Single mutations in a nanobody modelled against a Devosia ACT domain-containing protein

The starting design was a nanobody (VHH) that sat across the strands and an adjoining loop of its target, an ACT domain-containing protein from an unclassified Devosia, with CDR3 reaching a helix.

Target sequence: MPADVVVSNNLSEKFTVIEVSGLDRTGLLHSLTREISDLNLTIGSAHIGTYGEKAVDVFYVTDLTGQKIASKPRQRKIHAALLDVFNPKPVEERAKAVNS

Starting nanobody: QVQLVESGGGLVQAGGSLRLSCTASGRTSSIIAMAWFRQAPGKEREFLATVMWFGGSTYYMDSVKGRFTISRDKGKNTVYLQMDSLKPEDTAVYYCTATGRSPFGEQYWGQGTQVTVSS

Backbone model:
């Protein structure tokens, strides 16, 4: 079940629309929203869905000034960063961090 | 390549309803969303509504929310726009679009279907 990210400016008059899909896991939504925040994006709304083992989440975002993301380099950065959230992490320290 | 064909346009009285259809053909497996736009004479093309193809979630421009409903039938590769409580200002050419599964969403357009709302 491959991960996929599409960044489109053609699906809303106010927002850049990002569809993210891939294998669901504990903490996935938190990781996605944290990455969106780290990319200096504001989430206007989101639709979160799980269909069997597949997560399909749609985020309606702007930059910090409330505008669509028009810059192609920035769109490429967003695409790469969100796709990377689905990469299998090496031995994840999340459980150890929670126990500290 | 994706081709889109709209149908269902026509003349309707104010207060009436009309249902538009748009059927996709070609490499339709790559579609991630379909949307409707319209363009009235002398105006810029404006966004109306989107349906995300896999999950079915929808998004509407505020001015049509509550009057227009977008839906899809994945088995027929078809998107619909149900337009209720039509007003003369809804007179326009209505365009169907599809967004493809490329990183930045290649967009395909239909040829449009005329909707004319008489008072």
């Amino acid at each position: 079940m491959p991960a996929d990210v599409v960044v489109s400016n053609n699906l809303s008059e106010k927002f850049t629309v990002i569809e993210v899909s891939g294998l669901d896991r504990t903490g996935l939504l938190h990781s996605l929203t944290r990455e969106i925040s780290d990319l200096n994006l504001t989430i206007g709304s989101a639709h979160i869905g799980t269909y069997g083992e597949k997560a399909v989440d749609v985020f309606y975002v702007t930059d910090l000034t409330g505008q669509k993301i028009a810059s192609k380099p920035r769109q490429r950065k967003i695409h790469a960063a969100l796709l990377d959230v689905f990469n299998p992490k090496p031995v994840e320290e999340r459980a150890k961090a929670v126990n500290s | 390549q994706v081709q889109l064909v709209e149908s269902g346009g026509g003349l309707v009285q104010a207060g009436g309803s009309l249902r538009l259809s748009c059927t996709a053909s070609g490499r339709t497996s790559s579609i991630i969303a379909m949307a409707w736009f319209r363009q009235a004479p002398g105006k810029e093309r404006e966004f109306l509504a989107t349906v995300m193809w896999f999950g079915g979630s929808t998004y509407y421009m505020d001015s049509v929310k509550g009057r227009f409903t977008i839906s899809r039938d994945k088995g027929k590769n078809t998107v619909y726009l149900q337009m209720d409580s039509l007003k003369p200002e809804d007179t326009a050419v209505y365009y169907c679009t599809a967004t493809g599964r490329s990183p930045f969403g290649e967009q395909y357009w239909g040829q449009g279907t005329q909707v004319t709302v008489s008072s």

Residues are numbered sequentially along each chain, not by an antibody scheme. All structures and outcomes here were computational predictions, and none came from an experiment.

The binder's Ala33, Phe47, Thr50 and Met52 gathered around Leu11 in the target's loop, while its Tyr59 and Asp62 met the stretch from Ser12 to Phe15. In CDR3, Arg101 paired with the target's Asp4, Pro103 made a backbone hydrogen bond to Val7, and Phe104 lay against the helix. Each variant was compared with the current lead, initially this design.

The first mutation, T50S in CDR2, shortened a threonine that packed against the target's Leu11 and hydrogen-bonded to its backbone. The variant ranked higher and became the current lead. Serine kept both interactions, while the binder's Met61 gained contact with Glu13 and its Gln107 a hydrogen bond to Asn10. Removing a methyl group may have let the target's loop settle more closely.

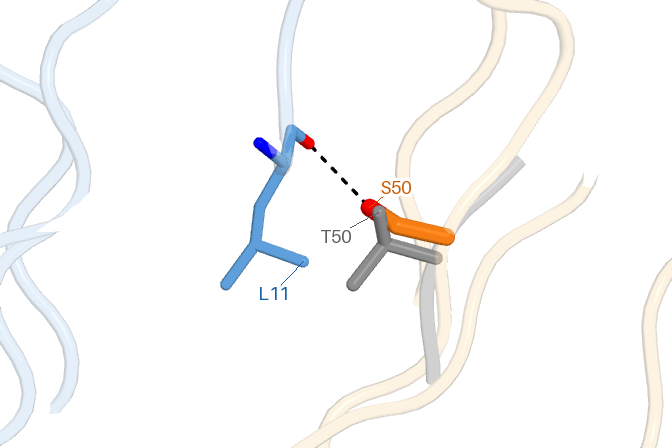
T50S beside the target's Leu11, with the old side chain in gray, the new one in orange and target residues in blue. Dashes in these pictures mark polar contacts in a single prediction; the text counts only contacts that most of the models share.

G55I added a branched side chain to CDR2, where glycine had only grazed the target's Tyr51. This variant was predicted to bind more tightly and took over as the current lead, carrying Ser50 with it. Ile55 packed against His47, probably covering strand surface that glycine had left open.

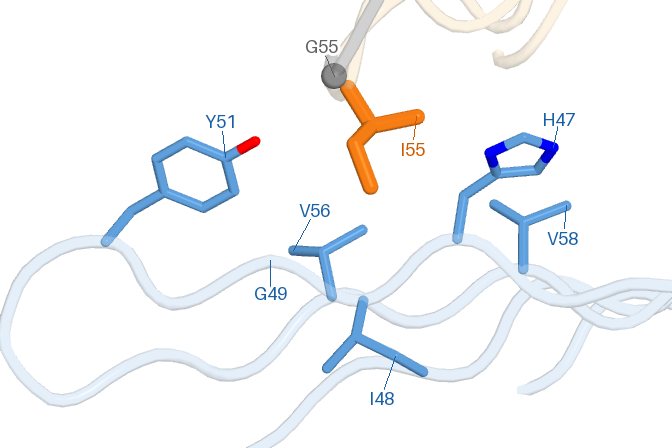
G55I with the target's His47, Ile48, Gly49, Tyr51, Val56 and Val58.

In CDR3, G105E replaced a glycine that lightly touched the target's Val6, Val7 and Asn10. The mutation was computed to be unfavorable. Glutamate hydrogen-bonded to Ser8 and formed a salt bridge with Lys72, but the binder lost the Pro103 backbone bond, Phe104's contact with Gln75, and a salt bridge that Arg101 made to Glu19 in the current lead. The new interactions apparently came at the cost of displacing the loop.

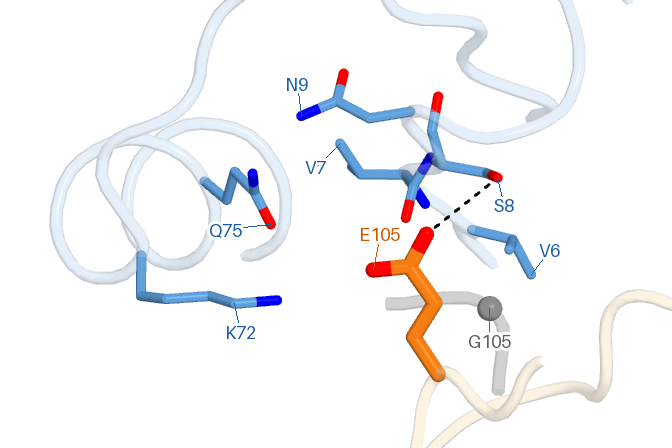
G105E with the target's Val6, Val7, Ser8, Asn9, Lys72 and Gln75.

F54Y added a hydroxyl to the CDR2 ring that rested on the target's Tyr51 and Val56. The ranking was essentially unchanged, and Phe54 stayed. Tyrosine packed against the same residues, suggesting that the ring did the work and the hydroxyl added little.

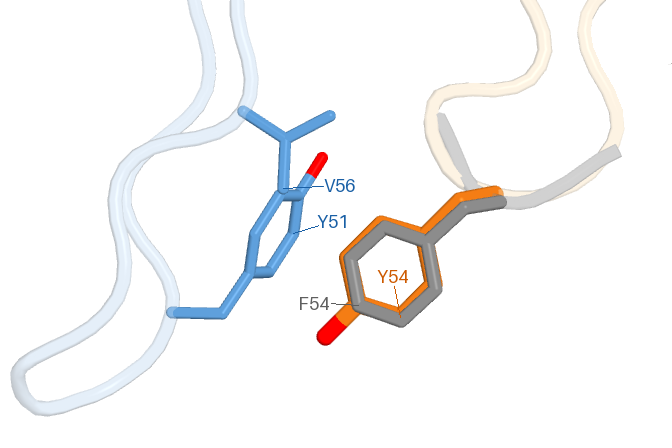
F54Y beside the target's Tyr51 and Val56.

The binder's Phe104, which lay against Gln75, Arg76 and His79 of the target's helix, was exchanged for aspartate in F104D. Predicted binding weakened. Asp104 only brushed Val7 and Lys72, and both the Pro103 backbone bond and the Arg101 bridge to Glu19 disappeared. A small carboxylate probably could not replace the broad ring as a support for CDR3, even near basic residues.

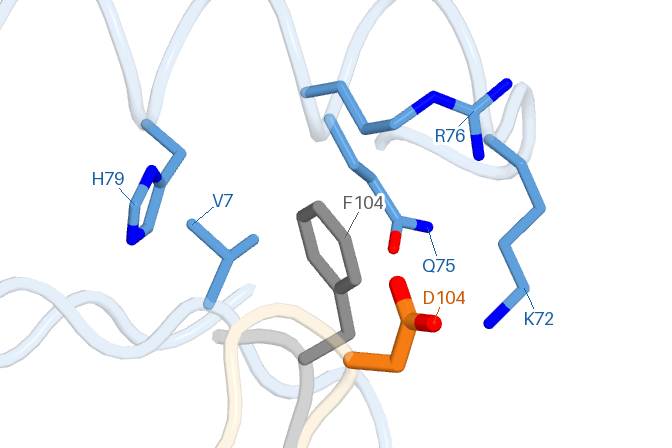
F104D with the target's Val7, Lys72, Gln75, Arg76 and His79.

S57D placed an acid in CDR2, where serine packed against the target's His47. It was computed to be about neutral and was not kept. Aspartate retained the packing and added hydrogen bonds to His47 and Tyr60, whose benefit may have been offset by the cost of stripping water from a charged group.

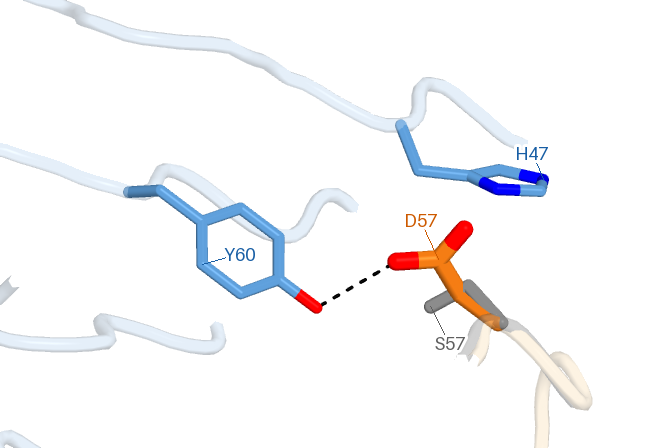
S57D beside the target's His47 and Tyr60.

G105L returned to the CDR3 glycine that skimmed the target's Val6, Val7 and Asn10. This variant ranked far lower. Leucine made only a faint contact with Val7, the binder's Tyr59 lost its hold on Glu13 and its hydrogen bond to Ser12, and Arg101 parted from Glu19. Since charged and hydrophobic replacements both hurt, the loop probably depended on glycine's small size or backbone freedom.

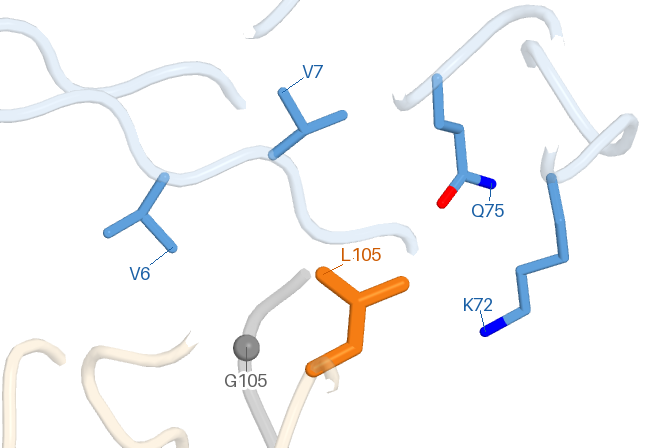
G105L with the target's Val6, Val7, Lys72 and Gln75.

With S57L, the serine against the target's His47 became a larger, nonpolar residue. Predicted binding stayed about the same, so serine remained. Leucine extended the packing to Val58 and Tyr60, although Arg101 lost its bridge to Glu19. Position 57 thus seemed tolerant, with neither extra hydrogen bonds nor extra packing bringing a net gain.

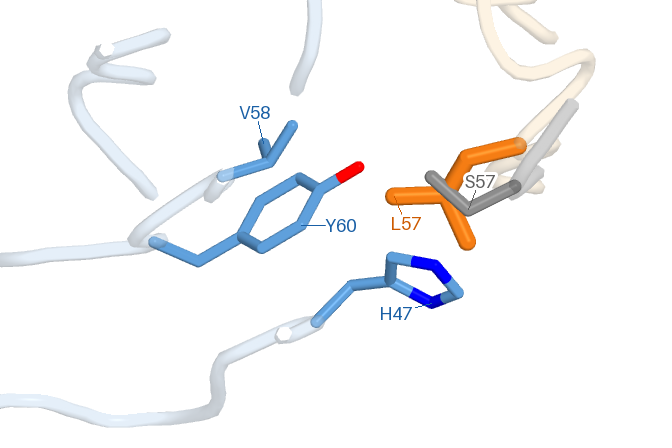
S57L with the target's His47, Val58 and Tyr60.

R101H altered the CDR3 arginine that packed against the target's Asp4 and formed salt bridges with Asp4 and Glu19. The change was expected to hurt. Histidine still touched Asp4 and hydrogen-bonded to it, but the salt bridges were gone, as was the binder's Tyr59 contact with Glu13. A shorter, mostly uncharged ring may have fitted this acidic patch less well.

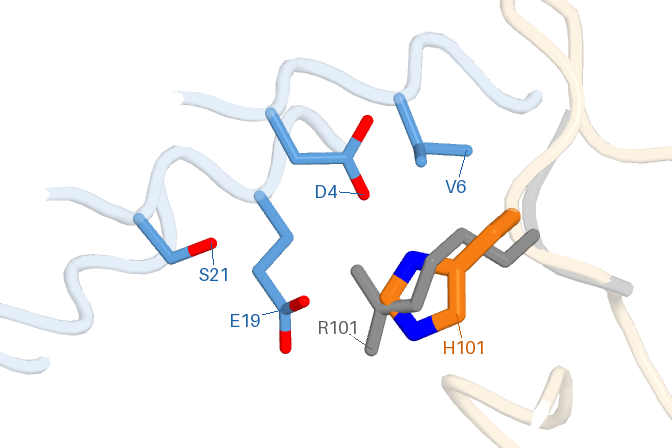
R101H with the target's Asp4, Val6, Glu19 and Ser21.

Next door, S102W put tryptophan in place of a serine in marginal contact with the target's Val6. The variant ranked lower. Tryptophan found no stable partner, Pro103 lost both its backbone bond and its packing on His79, and Arg101 lost Glu19. The bulky ring probably shifted CDR3 without offering anything in return.

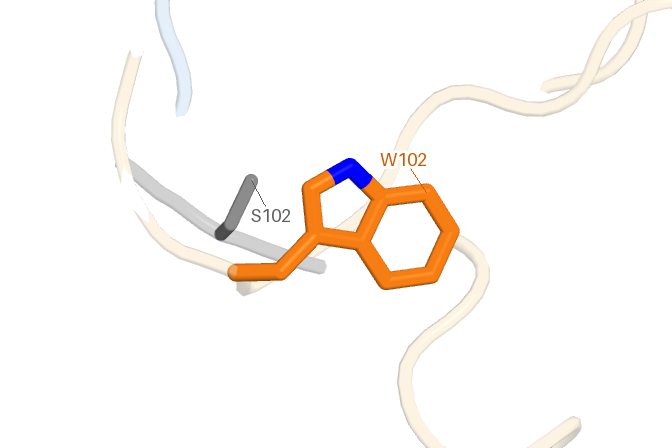
S102W, with no target residue near enough to be drawn.

R101N swapped the arginine bridging the target's Asp4 and Glu19 for a small, neutral amide. The ranking hardly moved, and arginine was retained. Asparagine merely grazed Asp4 and Val6, and the binder's Tyr59 lost its Ser12 hydrogen bond and Glu13 packing. The salt bridges therefore appeared dispensable, and their loss alone could not account for the histidine result. The contacts did not explain why asparagine fared better.

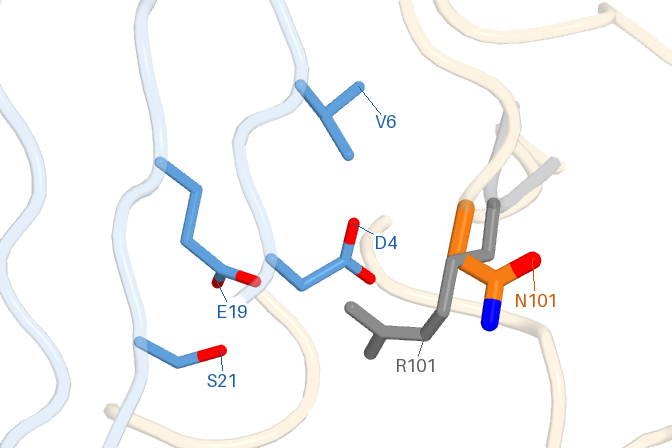
R101N with the target's Asp4, Val6, Glu19 and Ser21.

In CDR1, A33W enlarged an alanine that packed against the target's Leu11. The mutation was computed to be strongly unfavorable. No reliable binding pose emerged, so new contacts could not be assigned. Tryptophan most likely occupied space that Leu11 needed.

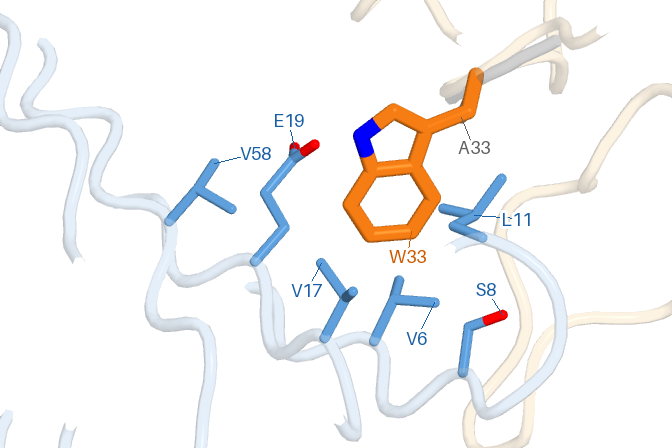
A33W with the target's Val6, Ser8, Leu11, Val17, Glu19 and Val58.

S50L replaced the binder serine that touched Leu11 and hydrogen-bonded to its backbone. Much weaker binding was predicted, and the variant could not be placed on the target with confidence. Leucine has no hydroxyl to make that bond, and it probably crowded a site where even threonine had ranked below serine.

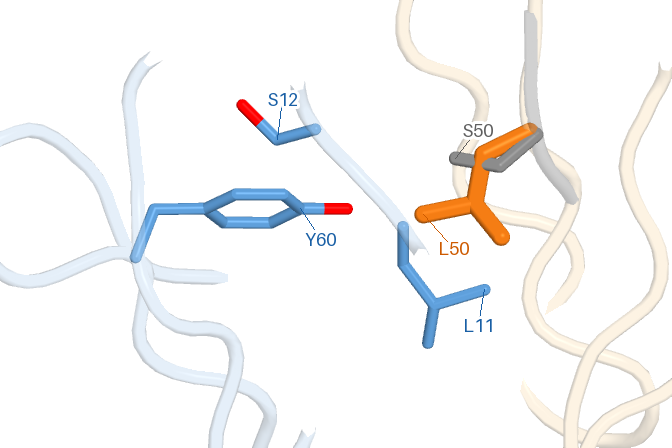
S50L, laid onto the earlier design's pose, with the target's Leu11, Ser12 and Tyr60.

S50W substituted an aromatic ring for the same serine and its bond to the Leu11 backbone. It ranked far below the current lead, and its position on the target was likewise uncertain. Together, the variants at position 50 pointed to a tight space suited to a small hydroxyl side chain, although the effects of bulk and of the lost hydroxyl were not separated.

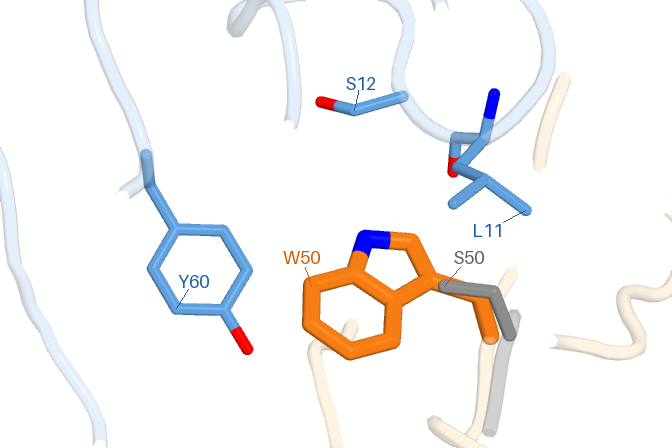
S50W with the target's Leu11, Ser12 and Tyr60.

R101E reversed the charge of the binder residue paired with Asp4 and Glu19. This was computed to be unfavorable. Glutamate sat close to the like-charged Asp4, and repulsion plausibly rearranged the interface. The binder's Ser102 gained hydrogen bonds to Asp4 and the Val5 backbone, and its Phe37 reached Asn10. However, the Pro103 backbone bond was lost, along with the packing of Phe104 on Gln75 and of Tyr59 on Glu13.

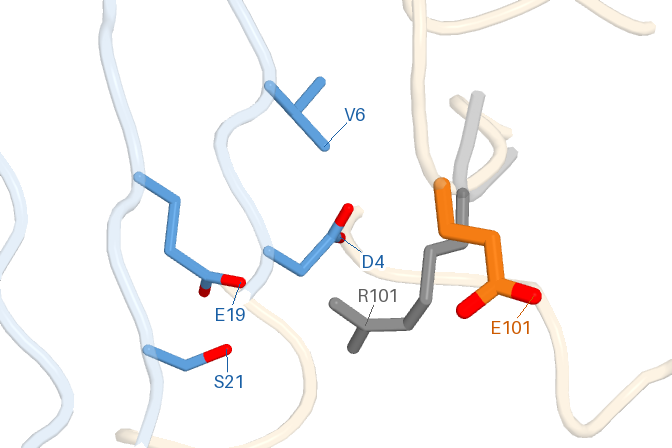
R101E with the target's Asp4, Val6, Glu19 and Ser21.

G100A added a methyl group to a CDR3 glycine that just reached the target's Val6. It was expected neither to help nor to hurt, and was not adopted. Alanine touched Val6 just as lightly, so the methyl seemed to be accommodated without contributing.

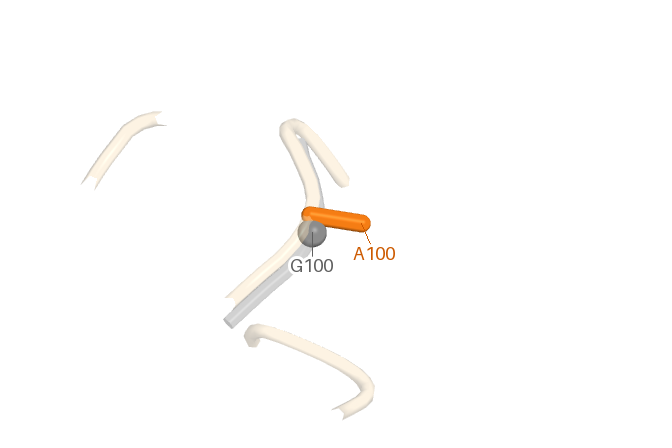
G100A, with no target residue within drawing range.

T99L changed a CDR3 threonine in slight contact with the target's Ser8 and Leu11. The variant was predicted to bind far more weakly. Leucine packed against both residues, but Arg101 lost its packing on Asp4 and its bridge to Glu19. Since R101N had tolerated similar losses, the likelier cause was crowding near Leu11 or a change in loop shape.

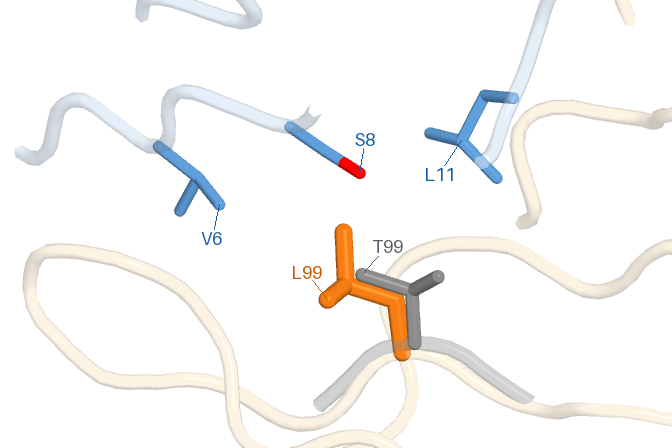
T99L with the target's Val6, Ser8 and Leu11.

Q107R introduced a positive charge where the binder's glutamine packed against Asn10. It ranked lower. Arginine kept the packing and hydrogen-bonded to Asn10, so the contacts gave no clear reason for the decline.

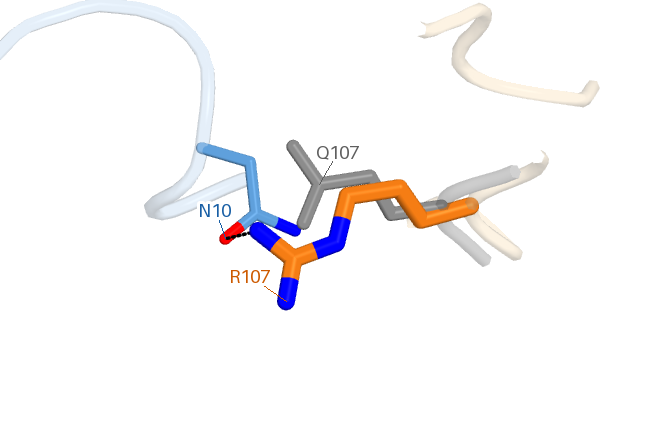
Q107R beside the target's Asn10.

The best design overall carried T50S and G55I. It ranked far higher than the start, and its interface was predicted with confidence.

Final nanobody: QVQLVESGGGLVQAGGSLRLSCTASGRTSSIIAMAWFRQAPGKEREFLASVMWFIGSTYYMDSVKGRFTISRDKGKNTVYLQMDSLKPEDTAVYYCTATGRSPFGEQYWGQGTQVTVSS

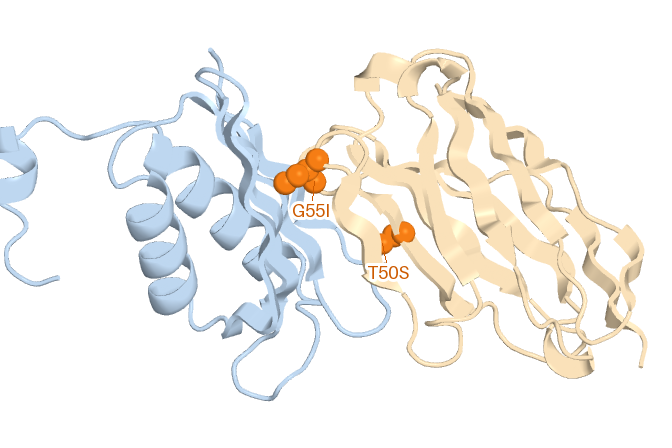
The final complex, with the target in pale blue, the binder in pale orange and the side chains at mutated positions 50 and 55 as orange spheres.

Overall, the predictions favored a close fit around the target's Leu11, with small binder residues lining the site: alanine at 33, serine at 50 to bond to the backbone, and threonine at 99. Phe47, Met52, Tyr59, Met61 and Asp62 completed the modelled contact with that loop, though they were never varied. On the target's strands, the predictions favored isoleucine over glycine at binder position 55, against His47, and accepted either phenylalanine or tyrosine at 54. Position 57 was permissive.

In CDR3, the favored arrangement kept Phe104 against the helix, Pro103 bonded to the Val7 backbone, serine at 102, glycine at 105 and glutamine at 107. Arginine or asparagine suited position 101, whereas histidine and glutamate did not. The predictions argued most strongly against bulk around Leu11 or at position 105, and they did not reward new contacts gained at the expense of the loop's existing fit.